# Editing an antibody against a metal-dependent transcriptional regulator

The target is a metal-dependent transcriptional regulator from Eubacteriales, possibly a single domain of it: MKLHTSGEDYLEAILIQQNRNGCARSVDVAEFLGVSKASVCRAIRLLREGGFVDMDREKLLRLTKVGLEAARRIYERHCLLTEILIALGVDAETAEEDACRIEHDLSADSFGKIREFWQKRTGETESRSALGPEAAEEFGEPARTTA

The starting antibody Fv, with heavy chain (HC) and light chain (LC) each numbered sequentially: VH: EVQLQQSGPELVQPGASVKISCKTSGYDFSYFLTHWVKQSHGKSLEWIGGILAAYDFTSYKQSFKDKATLTVDKSSSTAYMELNSLTSEDSAVYYCATANLKYWGQGTLVTVSA VL: DILLTQSPAILSVSPGERVSFSCRASQSVSDRLHWFQQRINGSPRLLIEYTDELASGIPSRFSGSGSGTDFTLTINSVESEDIADYYCQQHYLGIYTFGSGTKLEIK

This is the structural model for those sequences.
Amino acid sequence: MKLHTSGEDYLEAILIQQNRNGCARSVDVAEFLGVSKASVCRAIRLLREGGFVDMDREKLLRLTKVGLEAARRIYERHCLLTEILIALGVDAETAEEDACRIEHDLSADSFGKIREFWQKRTGETESRSALGPEAAEEFGEPARTTA
Amino acid sequence: EVQLQQSGPELVQPGASVKISCKTSGYDFSYFLTHWVKQSHGKSLEWIGGILAAYDFTSYKQSFKDKATLTVDKSSSTAYMELNSLTSEDSAVYYCATANLKYWGQGTLVTVSA
Amino acid sequence: DILLTQSPAILSVSPGERVSFSCRASQSVSDRLHWFQQRINGSPRLLIEYTDELASGIPSRFSGSGSGTDFTLTINSVESEDIADYYCQQHYLGIYTFGSGTKLEIK
């Protein structure tokens, strides 16, 4: 029994839904990922057993502390790989799609070395980005305000 | 089949340290939290903390942060808990568990002799 | 922290009787309450997840109910193998808490 690439997609989807809507429903995760209700049920069962997700009877999903950490790390991968691809000249839409494909296939060691290389390169050319690690999860215009 | 096999009983002196192992099989060790739970004689279960080999995550109950250190060895699918500065209050059975407390080890008795 | 209070500390019943275990949480845990059995010299065994979901391999004589702060584990017809300690458990926000336990004795 393994947490595969698809399990990481679910964690990221749950994080996004929680950030946008204040909650994550299994049906909304299914619509977001374009997968069947049965696939969501199987993935959520594995994620609950792994300690990543809690779910109540109303199908509301909550990331545990571990689940939130995992979701934030995969989201960081997504954002960093997208940024690198855009800097290499890939258009934004293609960069995001390709980042999604790549982010699940990298070992932790390989990603860490990619991040170090990129951080060194950006630090050598300019001051660090105004976006810190915490801000990376809130890419673009904040969705909050009064609503 | 999911199995968690713990190291054997320990009889130790006050002030010493002890390291308990939890060898696992039958599941993807790196992607499931390994939990550690204490049970003093005649008392309830206390969660100590959990460790996830993937993403280098550890979490401790506040009262155990200075008492317990959780580590893993991915190559042998083994989790470890080290207890330091032992006192008689640390005498207990210690369990490892995974899959959200669905599977448990057999327990390790630690006795701290006066 | 969420405290789980179990009462009574000891239940003594005859074989075949219906018995109920009570667990009260210090604040709402929705339906996120679980039940464990521990026989003498044994490891804890998951009985019920999420208030009323029977764990795999658990006899149907066990059932759970409740919500919010008040939860009940029930054994319809107690058997001698049910002699054990019973614990409720919750893990809201990743902090795991067990109740004080109820010991079941057979007269």
């Amino acid at each position: 029994m393994k947490l595969h690439t698809s399990g990481e997609d679910y964690l990221e989807a749950i994080l996004i839904q929680q950030n946008r809507n204040g909650c994550a429903r299994s049906v909304d995760v299914a619509e977001f990922l374009g997968v069947s209700k049965a696939s969501v049920c199987r993935a959520i069962r594995l994620l609950r057993e792994g300690g990543f997700v809690d779910m109540d009877r109303e199908k509301l999903l909550r990331l545990t502390k571990v689940g939130l950490e995992a979701a934030r790390r995969i989201y960081e991968r997504h954002c960093l790989l997208t940024e690198i691809l855009i800097a290499l000249g890939v258009d934004a839409e293609t960069a995001e799609e390709d980042a999604c494909r790549i982010e699940h296939d990298l070992s932790a060691d390989s990603f860490g070395k990619i991040r170090e290389f990129w951080q060194k390169r950006t630090g050598e050319t300019e001051s660090r980005s105004a976006l810190g690690p915490e801000a990376a999860e809130e890419f673009g215009e904040p969705a909050r305000t009064t609503a | 089949e999911v199995q968690l096999q713990q190291s054997g009983p320990e009889l130790v002196q006050p002030g010493a340290s002890v390291k308990i192992s939890c060898k696992t099989s039958g599941y993807d060790f790196s992607y499931f939290l390994t939990h550690w739970v204490k049970q003093s004689h005649g008392k309830s279960l206390e969660w100590i903390g959990g460790i996830l080999a993937a993403y280098d995550f550890t979490s401790y109950k506040q009262s155990f942060k200075d008492k317990a250190t959780l580590t893993v060895d991915k190559s042998s699918s083994t989790a470890y808990m080290e207890l330091n500065s032992l006192t008689s209050e640390d005498s207990a059975v210690y369990y490892c568990a995974t899959a959200n407390l669905k599977y448990w080890g057999q327990g390790t008795l630690v006795t701290v002799s006066a | 922290d969420i405290l789980l209070t179990q009462s009574p500390a000891i239940l003594s019943v005859s074989p075949g009787e219906r018995v109920s275990f009570s667990c009260r949480a210090s604040q709402s845990v929705s339906d996120r309450l679980h039940w464990f059995q521990q026989r003498i010299n044994g490891s804890p065994r998951l009985l019920i997840e999420y208030t009323d979901e029977l764990a795999s391999g658990i006899p149907s004589r066990f059932s759970g109910s409740g919500s919010g702060t008040d939860f009940t584990l029930t054994i319809n017809s107690v058997e001698s193998e049910d002699i054990a300690d019973y614990y409720c458990q919750q893990h809201y926000l990743g902090i795991y808490t067990f109740g004080s336990g109820t010991k079941l004795e057979i007269k």

All structures and outcomes here are computed predictions, and none has been tested experimentally.

## HC F32Y

Q: HC Phe32, in CDR-H1, rests against Glu49 and Gly50 in a target helix. What happens when F32Y gives it a hydroxyl?

A: The modelled interface deteriorates sharply, and the starting design remains the running best. The candidate has no reliable pose. The ring may sit too snugly to accommodate an extra polar group.

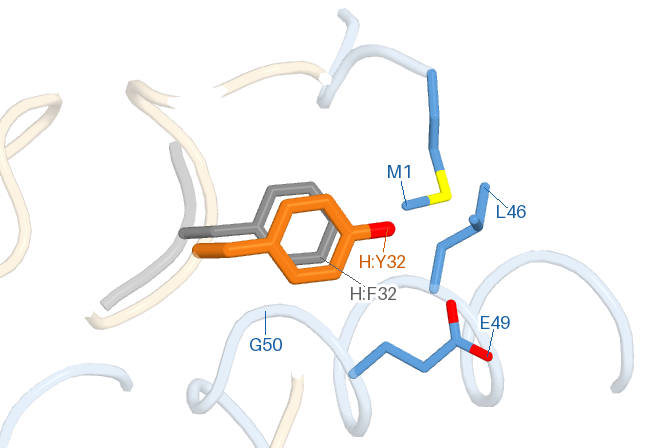
HC F32Y overlaid on the earlier pose near target Leu46, Glu49 and Gly50, with the old side chain gray, the new one orange and target residues blue. Throughout, dashed lines are the polar contacts of just the one model drawn; the discussion ignores those that don't recur across predictions.

## HC D28Q and LC D52Q

Q: HC Asp28 in CDR-H1 touches target Lys2, and LC Asp52 in CDR-L2 forms a salt bridge with target Arg57. How does a candidate with D28Q and D52Q fare?

A: It scores far below the running best and is dropped. Neither glutamine can be placed with confidence. Removing negative charge beside basic target residues is a plausible cause, though the two effects cannot be separated.

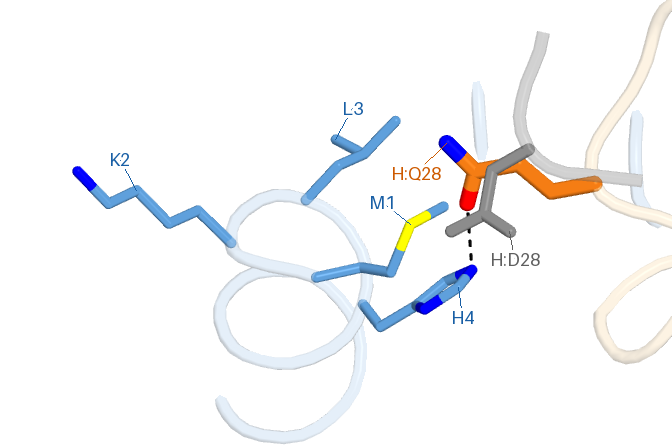
HC D28Q beside target Met1, Lys2, Leu3 and His4.

## LC R32K

Q: LC Arg32, in CDR-L1, lies against Asp54 on a target strand, close to the like charge of target Arg62. What does R32K do?

A: The edit is predicted to diminish binding, so arginine stays. No dependable pose emerges. Lysine keeps the positive charge, which suggests that arginine's reach or its broad guanidinium group matters.

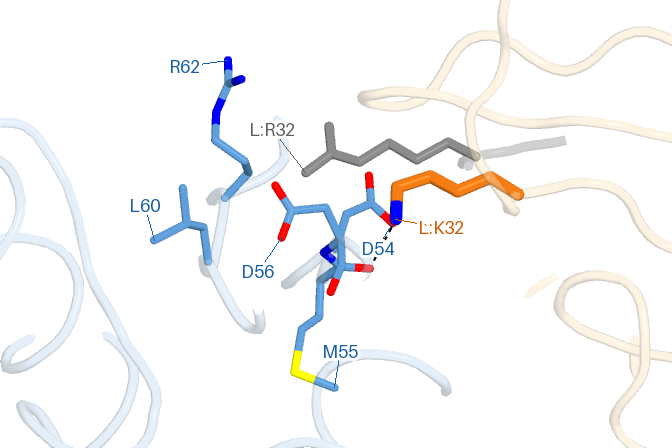
LC R32K near target Asp54, Asp56 and Arg62.

## HC A99I

Q: HC Ala99, in CDR-H3, sits against target Glu49. How does the larger, branched side chain of A99I fare?

A: This candidate is expected to be a much weaker binder and is set aside. Its position on the target is uncertain. Isoleucine may crowd a spot suited to a methyl group, or disturb the short loop.

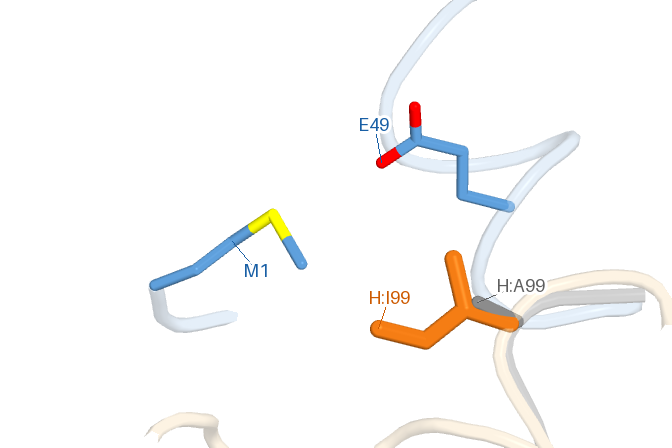
HC A99I overlaid on the earlier pose, with target Met1 and Glu49.

## HC A99L and LC D52I

Q: A99L puts leucine where HC Ala99 meets target Glu49, while D52I replaces LC Asp52, the salt-bridge partner of target Arg57. What is the result?

A: The pair is far inferior by the score, and neither edit is kept. The model settles on no convincing complex. Bulk at HC 99 could again be responsible, as could the loss of the acid.

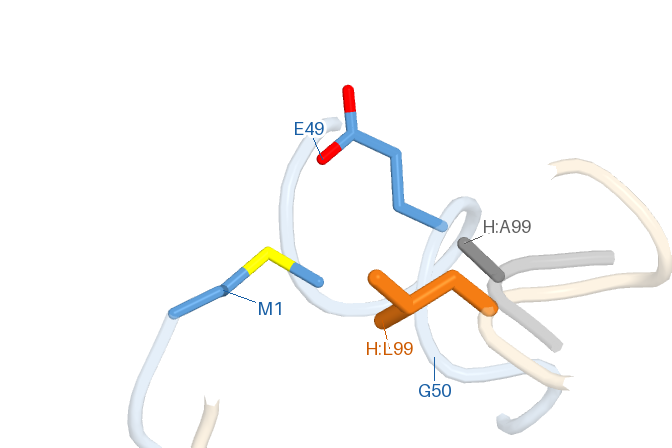
HC A99L with target Met1, Glu49 and Gly50.

## HC Y55W and HC D56W

Q: In CDR-H2, HC Tyr55 hydrogen-bonds to target Glu8, packs against target Ala70 and Arg73, and makes a backbone hydrogen bond with that arginine. HC Asp56 has no consistent target contact. What follows from Y55W with D56W?

A: Predicted binding diminishes greatly, leaving the running best unchanged. The new contacts cannot be reliably read. Tryptophan lacks the hydroxyl that probably engages Glu8, and adjacent large rings may also strain the loop.

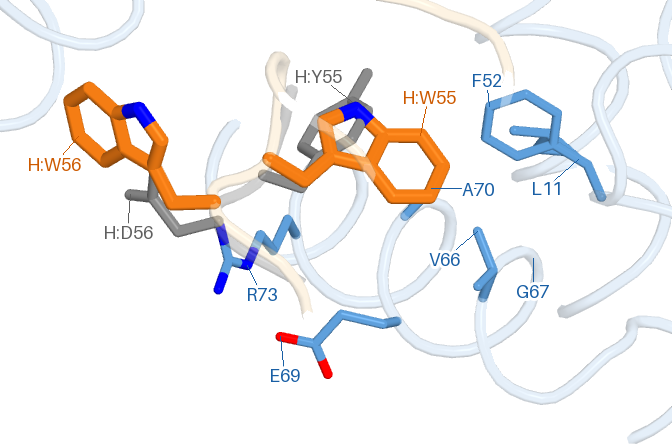
HC Y55W and D56W overlaid on the earlier pose, near target Phe52, Val66, Ala70 and Arg73.

## HC F57H and LC D52Y

Q: HC Phe57, in CDR-H2, lies along Lys65, Val66 and Glu69 of a target helix, and LC Asp52 pairs with target Arg57. How do F57H and D52Y perform together?

A: They score well below the running best and are discarded. There is no trustworthy pose to inspect. Histidine offers less nonpolar surface to Val66, and tyrosine cannot form the salt bridge, so either could contribute.

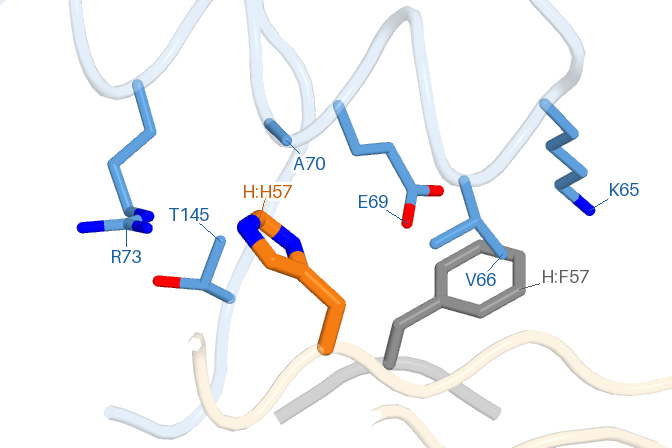
HC F57H beside target Lys65, Val66 and Glu69.

## HC D28Y and HC Y55I

Q: D28Y changes HC Asp28, which touches target Lys2. Y55I changes HC Tyr55, which engages target Glu8, Ala70 and Arg73. How does the interface respond?

A: The modelled interface deteriorates severely, and both original residues stay. The antibody's placement becomes unclear. Isoleucine has neither tyrosine's ring nor its hydroxyl, a likely cost, although D28Y may share the blame.

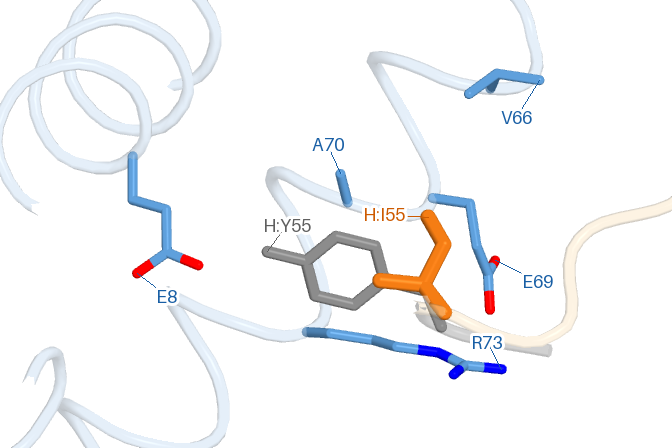
HC Y55I overlaid on the earlier pose, near target Glu8, Ala70 and Arg73.

## HC Y55F

Q: Y55F keeps the ring that HC Tyr55 lays against target Ala70 and Arg73, removing only the hydroxyl. What difference does that make?

A: A much weaker binder is expected, and the edit is rejected. This candidate also lacks a credible pose. Because only the hydroxyl differs, the hydrogen bond to target Glu8 is probably important, which fits the tryptophan and isoleucine candidates too.

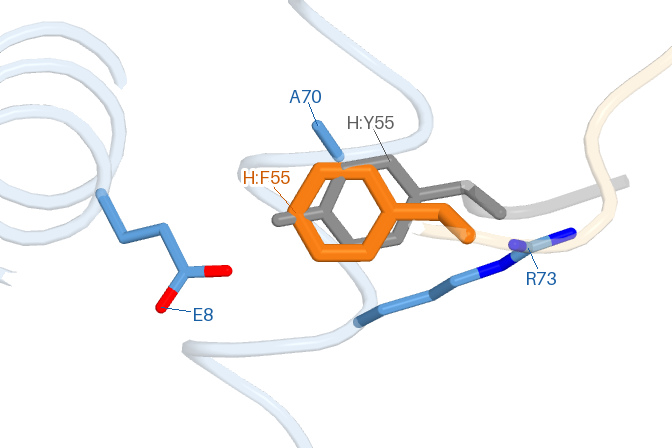
HC Y55F with target Glu8, Ala70 and Arg73.

## HC N100I and LC S30F

Q: HC Asn100, in CDR-H3, shares a main-chain hydrogen bond with target Glu49. LC Ser30, in CDR-L1, only grazes target Asp56. What comes of N100I with S30F?

A: By the score, the candidate is greatly inferior, so the starting design still leads. Neither new residue has a well-defined place on the target. A branched isoleucine might distort the backbone that meets Glu49, but the phenylalanine's role is unresolved.

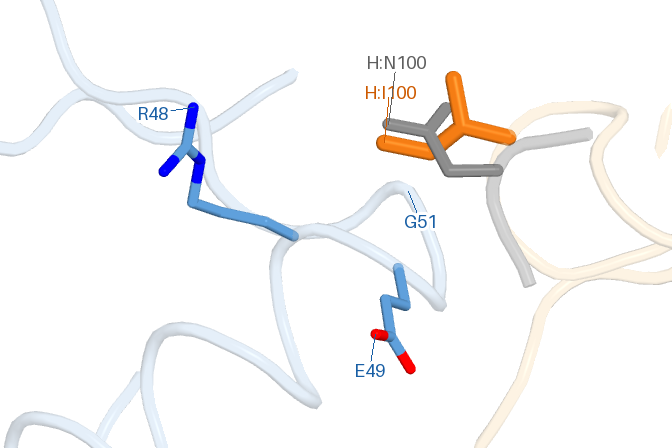
HC N100I near target Arg48, Glu49 and Gly51.

## LC G94D

Q: LC Gly94, in CDR-L3, makes no steady contact with the target. What happens when G94D adds an acidic side chain?

A: The modelled interface improves greatly, and this candidate becomes the running best. LC Asp94 forms a salt bridge with target Arg62, packs against target Thr64 and Lys65, and hydrogen-bonds to the Lys65 backbone. A carboxylate likely suits this basic patch, where a strand leads into a helix, because it can both pair with a positive charge and accept a bond from a backbone NH.

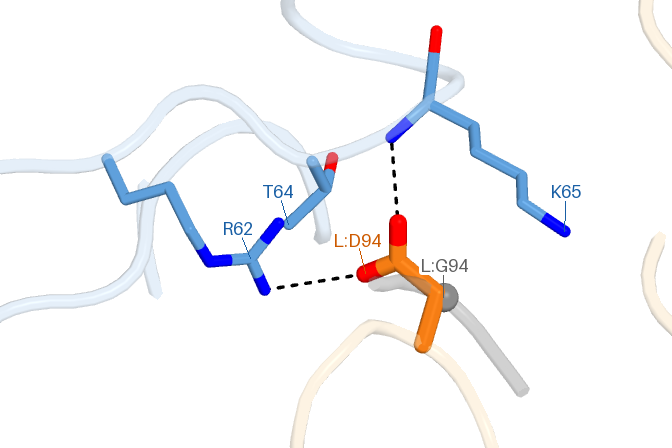
LC G94D with target Arg62, Thr64 and Lys65.

## LC S30D and LC D94E

Q: In the running best, LC Ser30 has no stable target contact, while LC Asp94 engages target Arg62, Thr64 and Lys65. What do S30D and D94E do together?

A: They are predicted to boost binding, and both are carried forward. LC Glu94 keeps the aspartate's contacts, while LC Asp30 just brushes target Asp56. Elsewhere, HC Leu33 loses contact with target Val66, and LC His91 loses a hydrogen bond to target Asp54. Glutamate's extra length may ease the fit, but the contacts do not explain the gain, and neither edit can be credited alone.

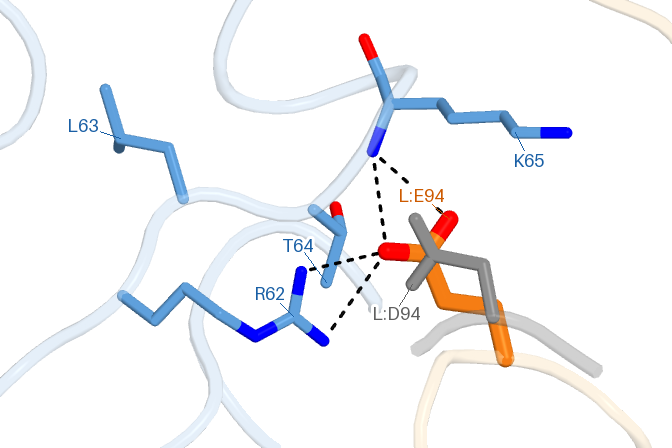
LC D94E with target Arg62, Leu63, Thr64 and Lys65.

## HC A99I and LC R32H

Q: HC Ala99 now makes only light contact with target Glu49, while LC Arg32 forms a salt bridge with target Asp54 and packs against target Asp56. How does A99I with R32H compare?

A: It scores below the running best and is not adopted. HC Ile99 still only skims Glu49, and LC His32 hydrogen-bonds to Asp54 and rests against it. LC Asp30 gains a hydrogen bond to the backbone of target Arg57, but HC Leu33 loses its main-chain bond to target Gly50. That loss and the missing salt bridge may both count.

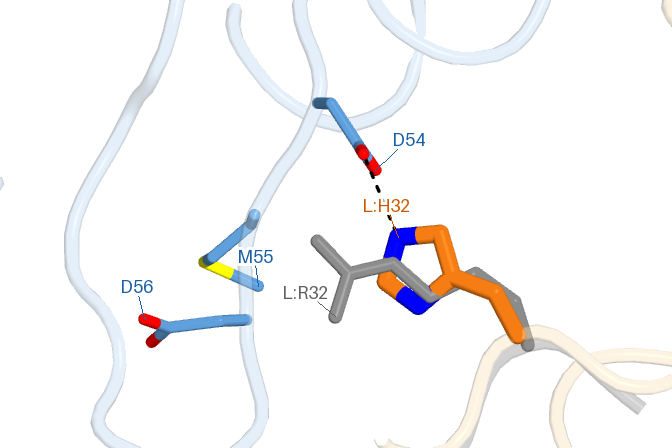
LC R32H beside target Asp54, Met55 and Asp56.

## HC A99I with LC Arg32 retained

Q: What does A99I do alone in the running best, where HC Ala99 lightly touches target Glu49?

A: The edit is predicted to diminish binding steeply, so alanine stays. No reliable pose is found. Every candidate with a larger residue here falls behind, suggesting limited room. The contacts do not show why the drop is smaller alongside LC R32H.

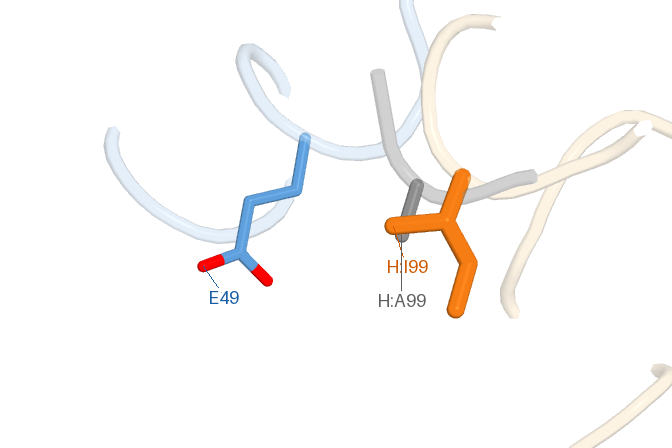
HC A99I next to target Glu49.

## The resulting design

The overall best carries LC S30D and LC G94E. It scores far above the start, and its predicted interface is moderately confident.

Its sequence: VH: EVQLQQSGPELVQPGASVKISCKTSGYDFSYFLTHWVKQSHGKSLEWIGGILAAYDFTSYKQSFKDKATLTVDKSSSTAYMELNSLTSEDSAVYYCATANLKYWGQGTLVTVSA VL: DILLTQSPAILSVSPGERVSFSCRASQSVDDRLHWFQQRINGSPRLLIEYTDELASGIPSRFSGSGSGTDFTLTINSVESEDIADYYCQQHYLEIYTFGSGTKLEIK

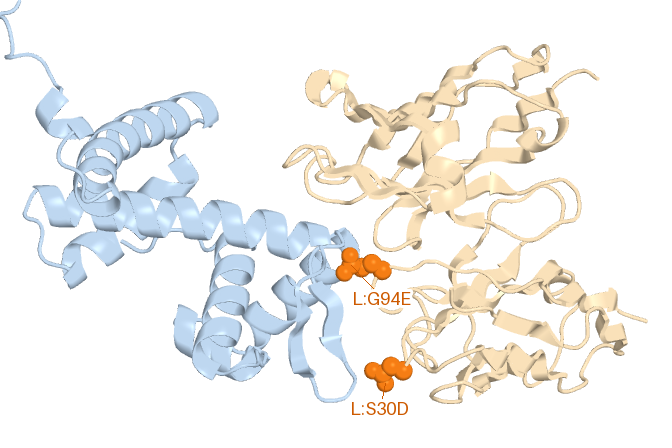
The whole final complex, with the target pale blue, the binder pale orange and side chains that differ from the start as orange spheres.

## What this target wants from a binder

The predictions favor an acidic residue at LC 94, facing target Arg62 and the backbone of target Lys65. Aspartate alone brings a large gain, and glutamate with LC Asp30 adds to it. They also favor LC Arg32 beside target Asp54, and HC Tyr55 with its hydroxyl available to target Glu8.

Around target Glu49 and Gly50, the preferred arrangement is phenylalanine at HC 32, a small alanine at HC 99, and main-chain hydrogen bonds from HC Leu33 and Asn100. HC Leu52 and Phe57 provide nonpolar packing at target Val66, and LC Tyr50 hydrogen-bonds to target Arg48, though none of these three is changed on its own.

The predictions argue against bulk at HC 99 and against even conservative swaps at HC 32, HC 55 and LC 32. Replacing HC Asp28 or LC Asp52 also looks risky, but that evidence comes only from paired edits, and neither is a steady contact in the final model.